# Single swaps in a nanobody against an interferon alpha-10-like protein

The target is an interferon alpha-10-like protein from Elasmobranchii, possibly a single domain of it: MDLGSVCRAWIVWVLLSGTLSLGCERLQLLQDLNMDTLGKLNEMGGPFPWHCVREKVPLKTQPLKLVNLANGLSALKKIQIVLQTLRQTSEIYSEDTGSAPWPREEVESFRLLLHRQIRELEECAWKRAPESQQKRNIAVHKYFRKLRRFRKHQNFGDCAWEMIRAETRAHLQQILLITANMRS

The binder is a nanobody (VHH) with this starting sequence: EVQLQASGGGFVQPGGSLRLSCAASGSISSFDVIGWFRQAPGKEREFVSAIAVDNPDISYYADSVKGRFTISRDNSKNTVYLQMNSLRAEDTATYYCAPVNALFKKDDSRYWGQGTQVTVSS

Predicted starting complex, target first:
Amino acid sequence: MDLGSVCRAWIVWVLLSGTLSLGCERLQLLQDLNMDTLGKLNEMGGPFPWHCVREKVPLKTQPLKLVNLANGLSALKKIQIVLQTLRQTSEIYSEDTGSAPWPREEVESFRLLLHRQIRELEECAWKRAPESQQKRNIAVHKYFRKLRRFRKHQNFGDCAWEMIRAETRAHLQQILLITANMRS
Amino acid sequence: EVQLQASGGGFVQPGGSLRLSCAASGSISSFDVIGWFRQAPGKEREFVSAIAVDNPDISYYADSVKGRFTISRDNSKNTVYLQMNSLRAEDTATYYCAPVNALFKKDDSRYWGQGTQVTVSS
Repeated sequence: MDLGSVCRAWIVWVLLSGTLSLGCERLQLLQDLNMDTLGKLNEMGGPFPWHCVREKVPLKTQPLKLVNLANGLSALKKIQIVLQTLRQTSEIYSEDTGSAPWPREEVESFRLLLHRQIRELEECAWKRAPESQQKRNIAVHKYFRKLRRFRKHQNFGDCAWEMIRAETRAHLQQILLITANMRS
Repeated sequence: EVQLQASGGGFVQPGGSLRLSCAASGSISSFDVIGWFRQAPGKEREFVSAIAVDNPDISYYADSVKGRFTISRDNSKNTVYLQMNSLRAEDTATYYCAPVNALFKKDDSRYWGQGTQVTVSS
């Protein structure tokens, strides 16, 4: 047994031991991208329309409780839940975009920021465990299935889209909270 | 430019309570998420708690303060509060309120201000 082999094994062990904390050097970038995405979502649609409060469009689901789903999980598993949520969000805003009540260029700008955030999270997950298989989270999957059904049931109306935007805002705020706590 | 100002610190005995206030100089709705942070002498600034400004049911706590501290916002006021109960000596620090992304902006005094001192000692 040579000293080189022992040193290499120890170095690998040290690198793997770092996986207990978020090993992504770009946590600040992820936070900044999430803030930009949240800001663009707000700019895209402005204040929640008063006429949509009056319509009382029945959304029978509530935003995902991402902070609850992430509670007690490893940093990698927290990133996986966040990533699955953002991917599903990206699909929502890519589907039937012509029905959305916001200017197409604003929707595209929001989608671009969302894609950038997803890409950086994917690189963070690959860096920590590149061969890792991400399992579909049942709660996330069920929520987005209900959200698509709601949108379709409302014939892709403007107030249905505004309800979806409000849910998206709540998810982005929770992601900001989850990633802020990873630093501490 | 909207500024956040922390206040309400003081000297308390272990097991005591304090309520900190974070007041905005303009509309607090210009922030998405406001956090409380603290820094003890010789240590780095650390996260304590955060709240989504226009969805105050969305809140989060560091494990060290969960169950003892409560973050809240008055619906009618430009102020976020931190109710600190069951205070311990290790809670002694300067407390700051700032937008949650300020943790990554370490040297920017515009975000951090003077803070408010909390001292827990018998």

The site is mostly helical. In the starting model, the binder's CDR1 reaches target Leu38, Asn42 and Arg169 and rests on Gln173, Leu176 and Leu177. CDR2 lies along the target from Arg169 to Gln174, while CDR3 meets target Gln28, Gln31, Met35, Leu176 and Arg183. Numbering runs sequentially along each chain and follows no antibody scheme.

All structures here are predictions, and effects on binding are computed from their interfaces rather than measured. Each candidate is compared with the parent sequence, meaning the best design so far.

1. The swap p.Lys105Arg, in CDR3, is predicted to impair binding. The lysine has no steady contact with the target, and the arginine candidate cannot be placed reliably. Both side chains are positive, and the contacts do not explain the difference. Lys105 stays.

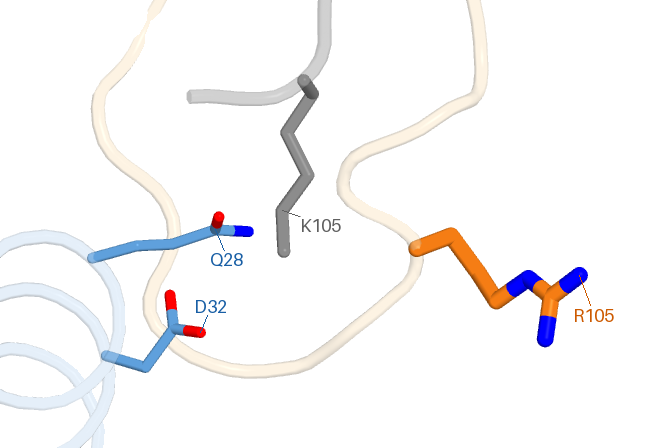
The p.Lys105Arg candidate is laid onto the parent's pose, with the old side chain gray, the new one orange, and target Gln28 and Asp32 blue. Only one of the repeated predictions is pictured each time, with dashes for its possible hydrogen bonds; only those that persist from model to model count as bonds in the text.

2. With p.Asn101Trp, also in CDR3, predicted binding is reduced. Asn101 lies against target Met35, whereas the tryptophan candidate has no dependable binding geometry. A large indole ring may not fit where a small amide does, and the swap is dropped.

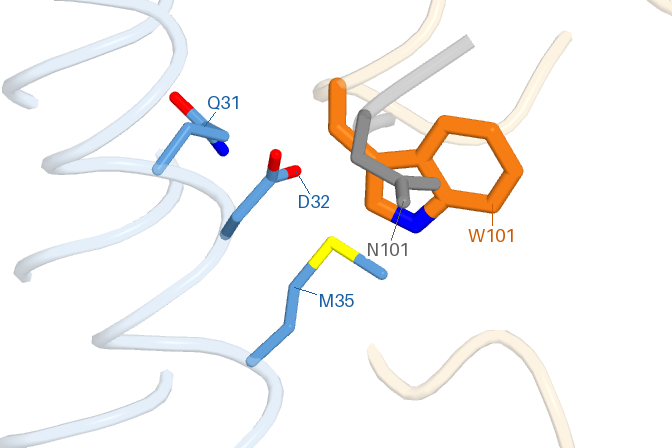
The swap p.Asn101Trp is shown with target Gln31, Asp32 and Met35.

3. The CDR3 swap p.Leu103Trp is predicted to be neutral. Leucine rests on target Arg183, while tryptophan lies against Ala180 and hydrogen-bonds to its backbone. Binder Phe104 also gains contact with Ala180, but binder Asp32 loses its hydrogen bond to target Asn42. Gains and losses may cancel, and the parent sequence stands.

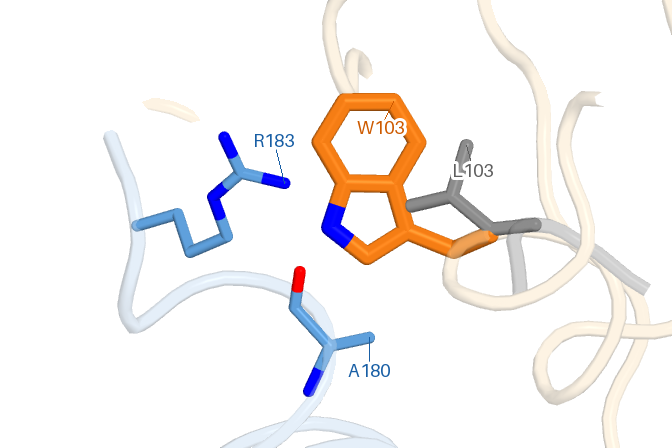
Target Ala180 and Arg183 are drawn beside p.Leu103Trp.

4. The modelled interface deteriorates with p.Phe104Gln in CDR3. Phe104 packs against target Gln28, Gln31 and Arg183, and its backbone hydrogen-bonds to Gln28. With glutamine, the binder's placement becomes uncertain, suggesting that the broad aromatic face helps anchor this loop. Phenylalanine is retained.

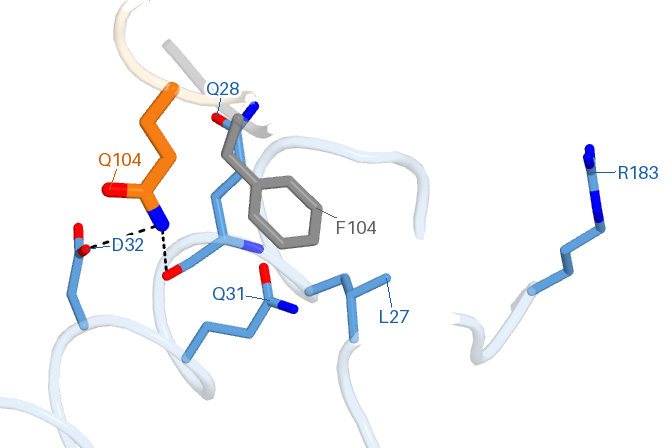
The swap p.Phe104Gln appears among target Leu27, Gln28, Gln31, Asp32 and Arg183.

5. In CDR2, p.Ala50Met is predicted to be deleterious. Alanine only grazes target Leu177, and methionine yields no reliable complex. There may be too little room for a long side chain, even a hydrophobic one. Ala50 is kept.

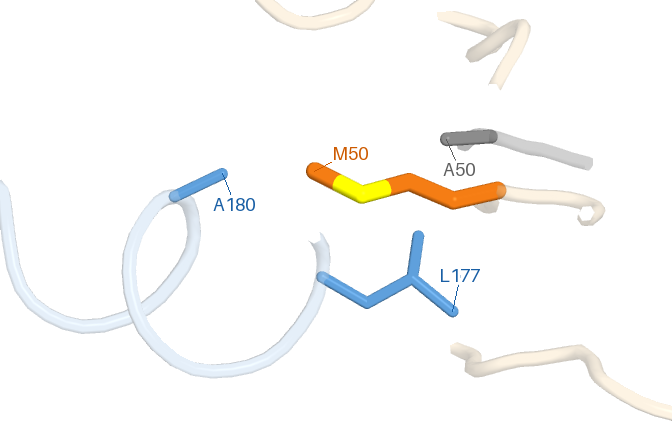
The swap p.Ala50Met is shown with target Leu177 and Ala180.

6. Predicted binding is essentially unchanged by p.Asp32Glu in CDR1. The binder's aspartate touches target Leu38, hydrogen-bonds to Asn42 and forms a salt bridge with Arg169. Glutamate keeps these interactions, adding contact with Met35 and a hydrogen bond to Gln173. The cost of ordering a more flexible side chain may offset the additions, and the swap is not adopted.

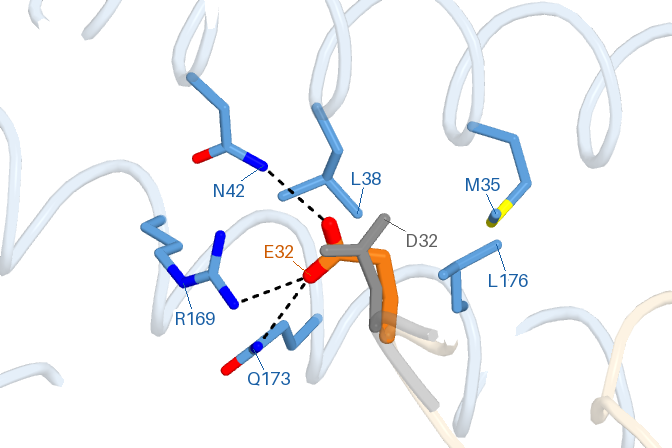
The binder's p.Asp32Glu is drawn with target Met35, Leu38, Asn42, Arg169, Gln173 and Leu176.

7. The CDR2 swap p.Ile58Ser is predicted to impair binding. Isoleucine sits against target Ala170 and Gln174, while the serine candidate cannot be positioned with confidence. A small polar group probably cannot replace that nonpolar packing, so Ile58 remains.

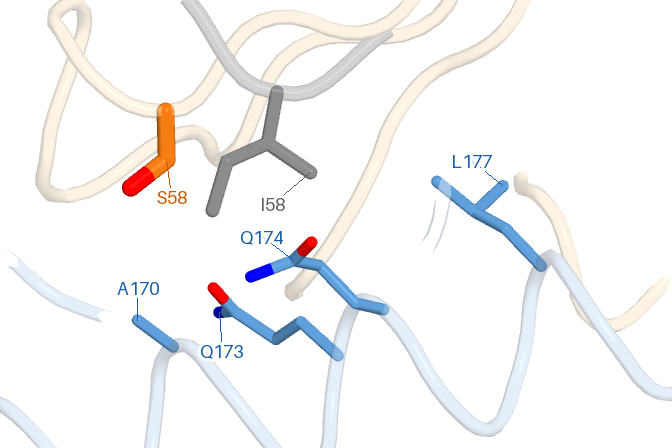
Target Ala170, Gln173, Gln174 and Leu177 accompany p.Ile58Ser.

8. With p.Asp32Tyr in CDR1, the modelled interface improves. The salt bridge to target Arg169 and the hydrogen bond to Asn42 give way to packing against Met35, Leu38 and Arg169, plus a bond from the tyrosine's backbone to Gln173. Elsewhere, binder Phe104 gains target Ala180, and binder Tyr60 loses target Val67. Since a longer acid makes little difference, this partly nonpolar patch seems to reward an aromatic surface more than a charge. The candidate becomes the parent sequence.

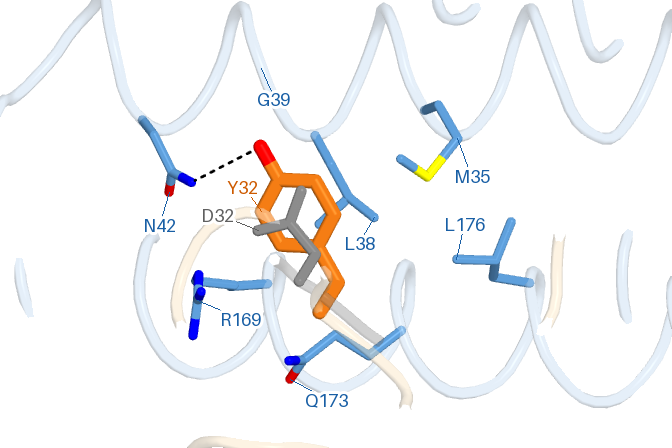
The binder's p.Asp32Tyr is shown with target Met35, Leu38, Gly39, Asn42, Arg169, Gln173 and Leu176.

9. Predicted binding is sharply reduced by p.Asn101Leu in CDR3. In this parent, Asn101 contacts target Gln31 and Met35; with leucine, no trustworthy arrangement emerges. Leucine is close to asparagine in size, so bulk alone is unlikely to explain both this result and that of tryptophan. The polar amide may support the loop's shape, and it is kept.

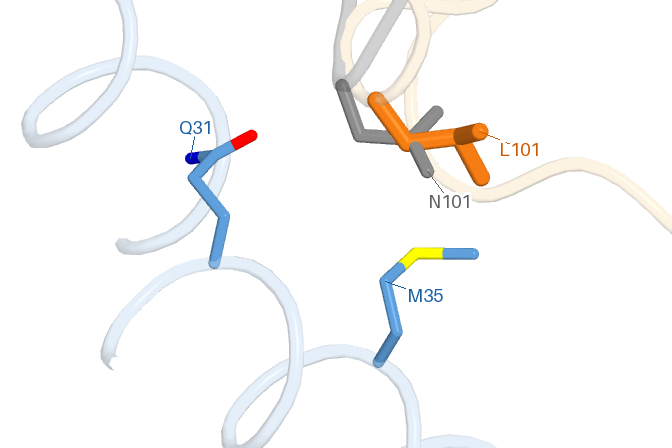
The p.Asn101Leu candidate is laid onto the parent's pose beside target Gln31 and Met35.

10. The swap p.Ala52Leu, in CDR2, is predicted to be beneficial. Alanine touches target Gln173, and leucine extends to Gln174 as well. Binder Phe47 and Val100 both gain contact with target Leu177. In exchange, binder Val33 loses target Leu176, and target Gln173 loses its hydrogen bonds to binder Asn55 and the Tyr32 backbone. Fuller packing apparently outweighs these losses, and Leu52 is carried forward.

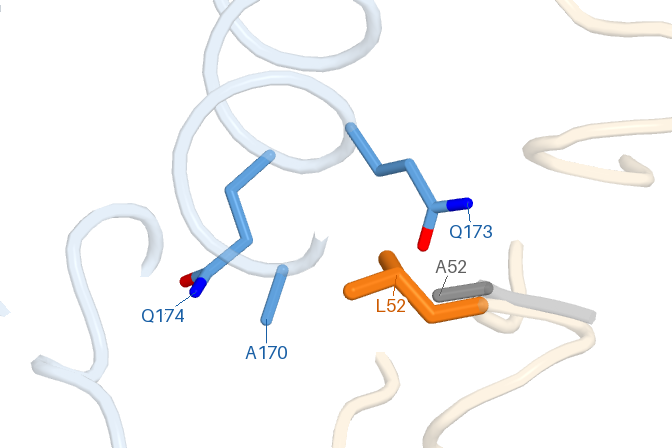
The swap p.Ala52Leu appears with target Ala170, Gln173 and Gln174.

11. On this new parent, p.Lys105Arg is predicted to impair binding severely. Lysine only brushes target Gln28, whereas arginine forms a salt bridge with the target's Asp32. Meanwhile, framework residue Phe47 of the binder loses contact with target Asn181. The new ion pair may shift the binder unfavorably, although the contacts hardly account for so large an effect. The swap is discarded.

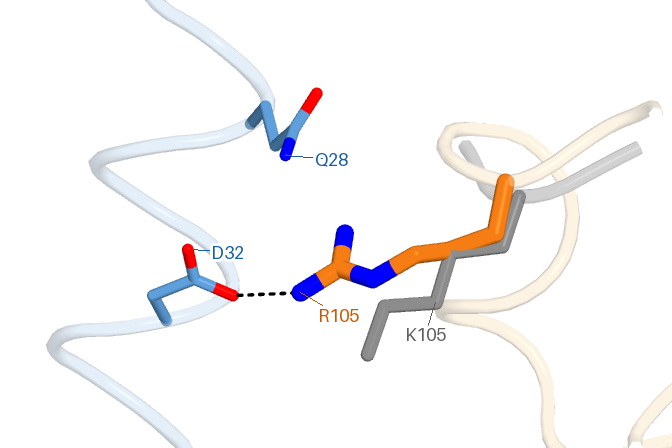
Target Gln28 and Asp32 are drawn beside p.Lys105Arg.

12. Predicted binding is improved by p.Asn55Tyr in CDR2. Asparagine makes only glancing contact with target Ala170 and Gln173. Tyrosine packs against both and against Arg169, and it hydrogen-bonds to Arg169 and the backbone of Ala166. Binder Tyr32 also gains target Leu176, and binder Ile58 gains target Lys65. A ring tipped with a hydroxyl seems well suited to covering this helix while reaching its polar groups. Tyr55 joins the parent sequence.

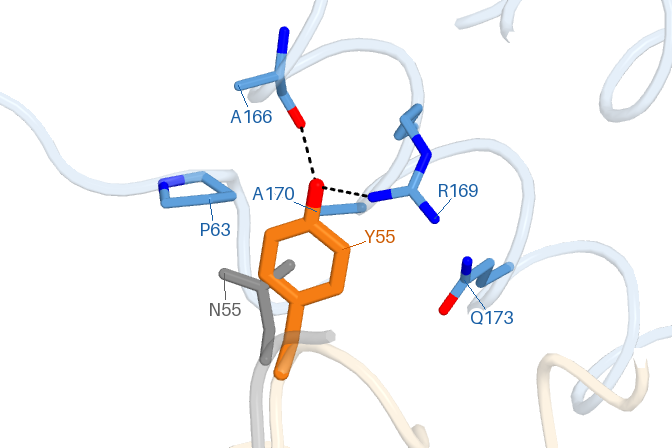
The swap p.Asn55Tyr is shown with target Pro63, Ala166, Arg169, Ala170 and Gln173.

13. With Tyr55 in place, p.Lys105Arg is predicted to be deleterious. A faint contact with target Gln28 is again exchanged for a salt bridge to target Asp32, and this time the backbone of binder Leu103 loses its hydrogen bond to target Arg183. A salt bridge may not repay the cost of stripping water from its charges or disturbing a loop. Lysine stays.

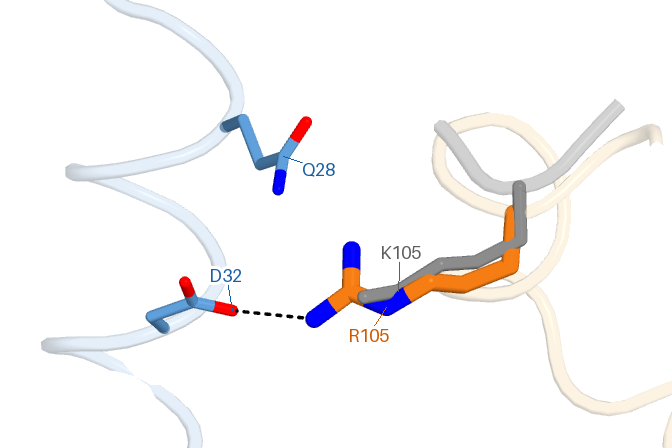
The swap p.Lys105Arg appears with target Gln28 and Asp32.

14. With p.Tyr55Val in CDR2, the modelled interface deteriorates. Valine keeps only the contact with target Ala170, giving up the hydrogen bonds to Ala166 and Arg169 and the packing against Arg169 and Gln173. Binder Ile58 also loses target Lys65. Like asparagine, valine is probably too short to span this surface, and Tyr55 is retained.

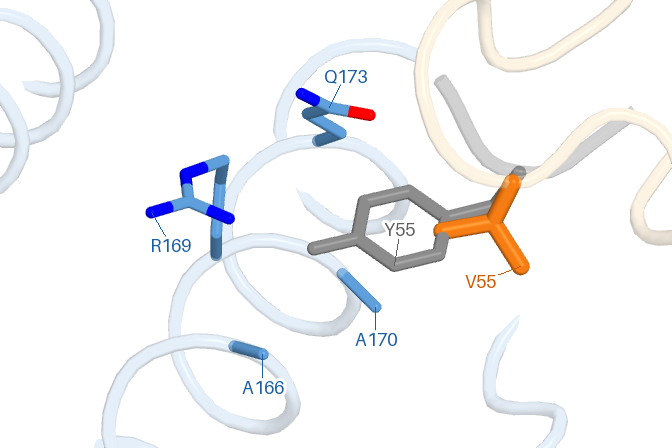
Target Ala166, Arg169, Ala170 and Gln173 accompany p.Tyr55Val.

15. The CDR2 swap p.Ala50Ser is predicted to be strongly deleterious. Both residues pack against target Leu177, although with serine binder Tyr32 loses contact with target Leu176. Burying a hydroxyl against leucine may be costly, but the contacts alone do not explain the size of the effect. Together with the methionine result on an earlier parent, this suggests a position that is best kept small and nonpolar. Ala50 remains.

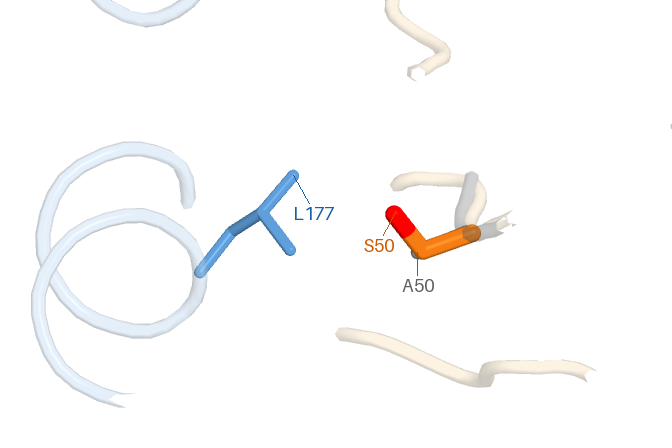
The swap p.Ala50Ser is shown beside target Leu177.

The best design overall is candidate 12, which combines p.Asp32Tyr, p.Ala52Leu and p.Asn55Tyr. Its interface is modelled with confidence, and its predicted binding is greatly improved over the start.

Its sequence is: EVQLQASGGGFVQPGGSLRLSCAASGSISSFYVIGWFRQAPGKEREFVSAILVDYPDISYYADSVKGRFTISRDNSKNTVYLQMNSLRAEDTATYYCAPVNALFKKDDSRYWGQGTQVTVSS

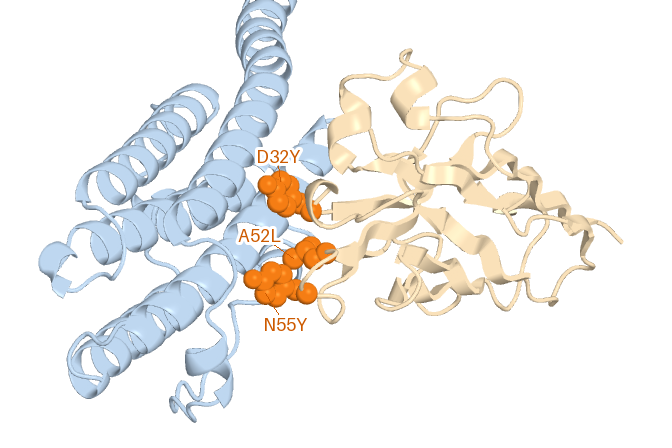
The whole final complex shows the target in pale blue and the binder in pale orange, with the side chains that differ from the start as orange spheres.

Against this target, the predictions favor broad packing along the helix from Ala166 to Arg183 and on the neighboring helix that bears Met35. Tyrosine is favored at binder position 32, where in the final model it covers target Met35, Leu38, Gln173 and Leu176 and hydrogen-bonds to Asn42. It is also favored at binder position 55, where it combines packing with hydrogen bonds around target Arg169, the salt-bridge partner of binder Asp54. Branched hydrophobic side chains suit binder positions 52 and 58, beside target Gln174, and an aromatic ring suits position 104, between target Gln28 and Arg183. The binder's Val33, Phe47, Ala50 and Val100 provide a nonpolar seat for target Leu177.

The predictions disfavor a long or polar side chain at binder position 50, hydrophobic replacements for Asn101, arginine at 105, and smaller or more polar substitutes for Tyr55, Ile58 and Phe104. They do not reliably reward an added hydrogen bond or salt bridge, and they favor extra bulk only where the target appears to have room for it.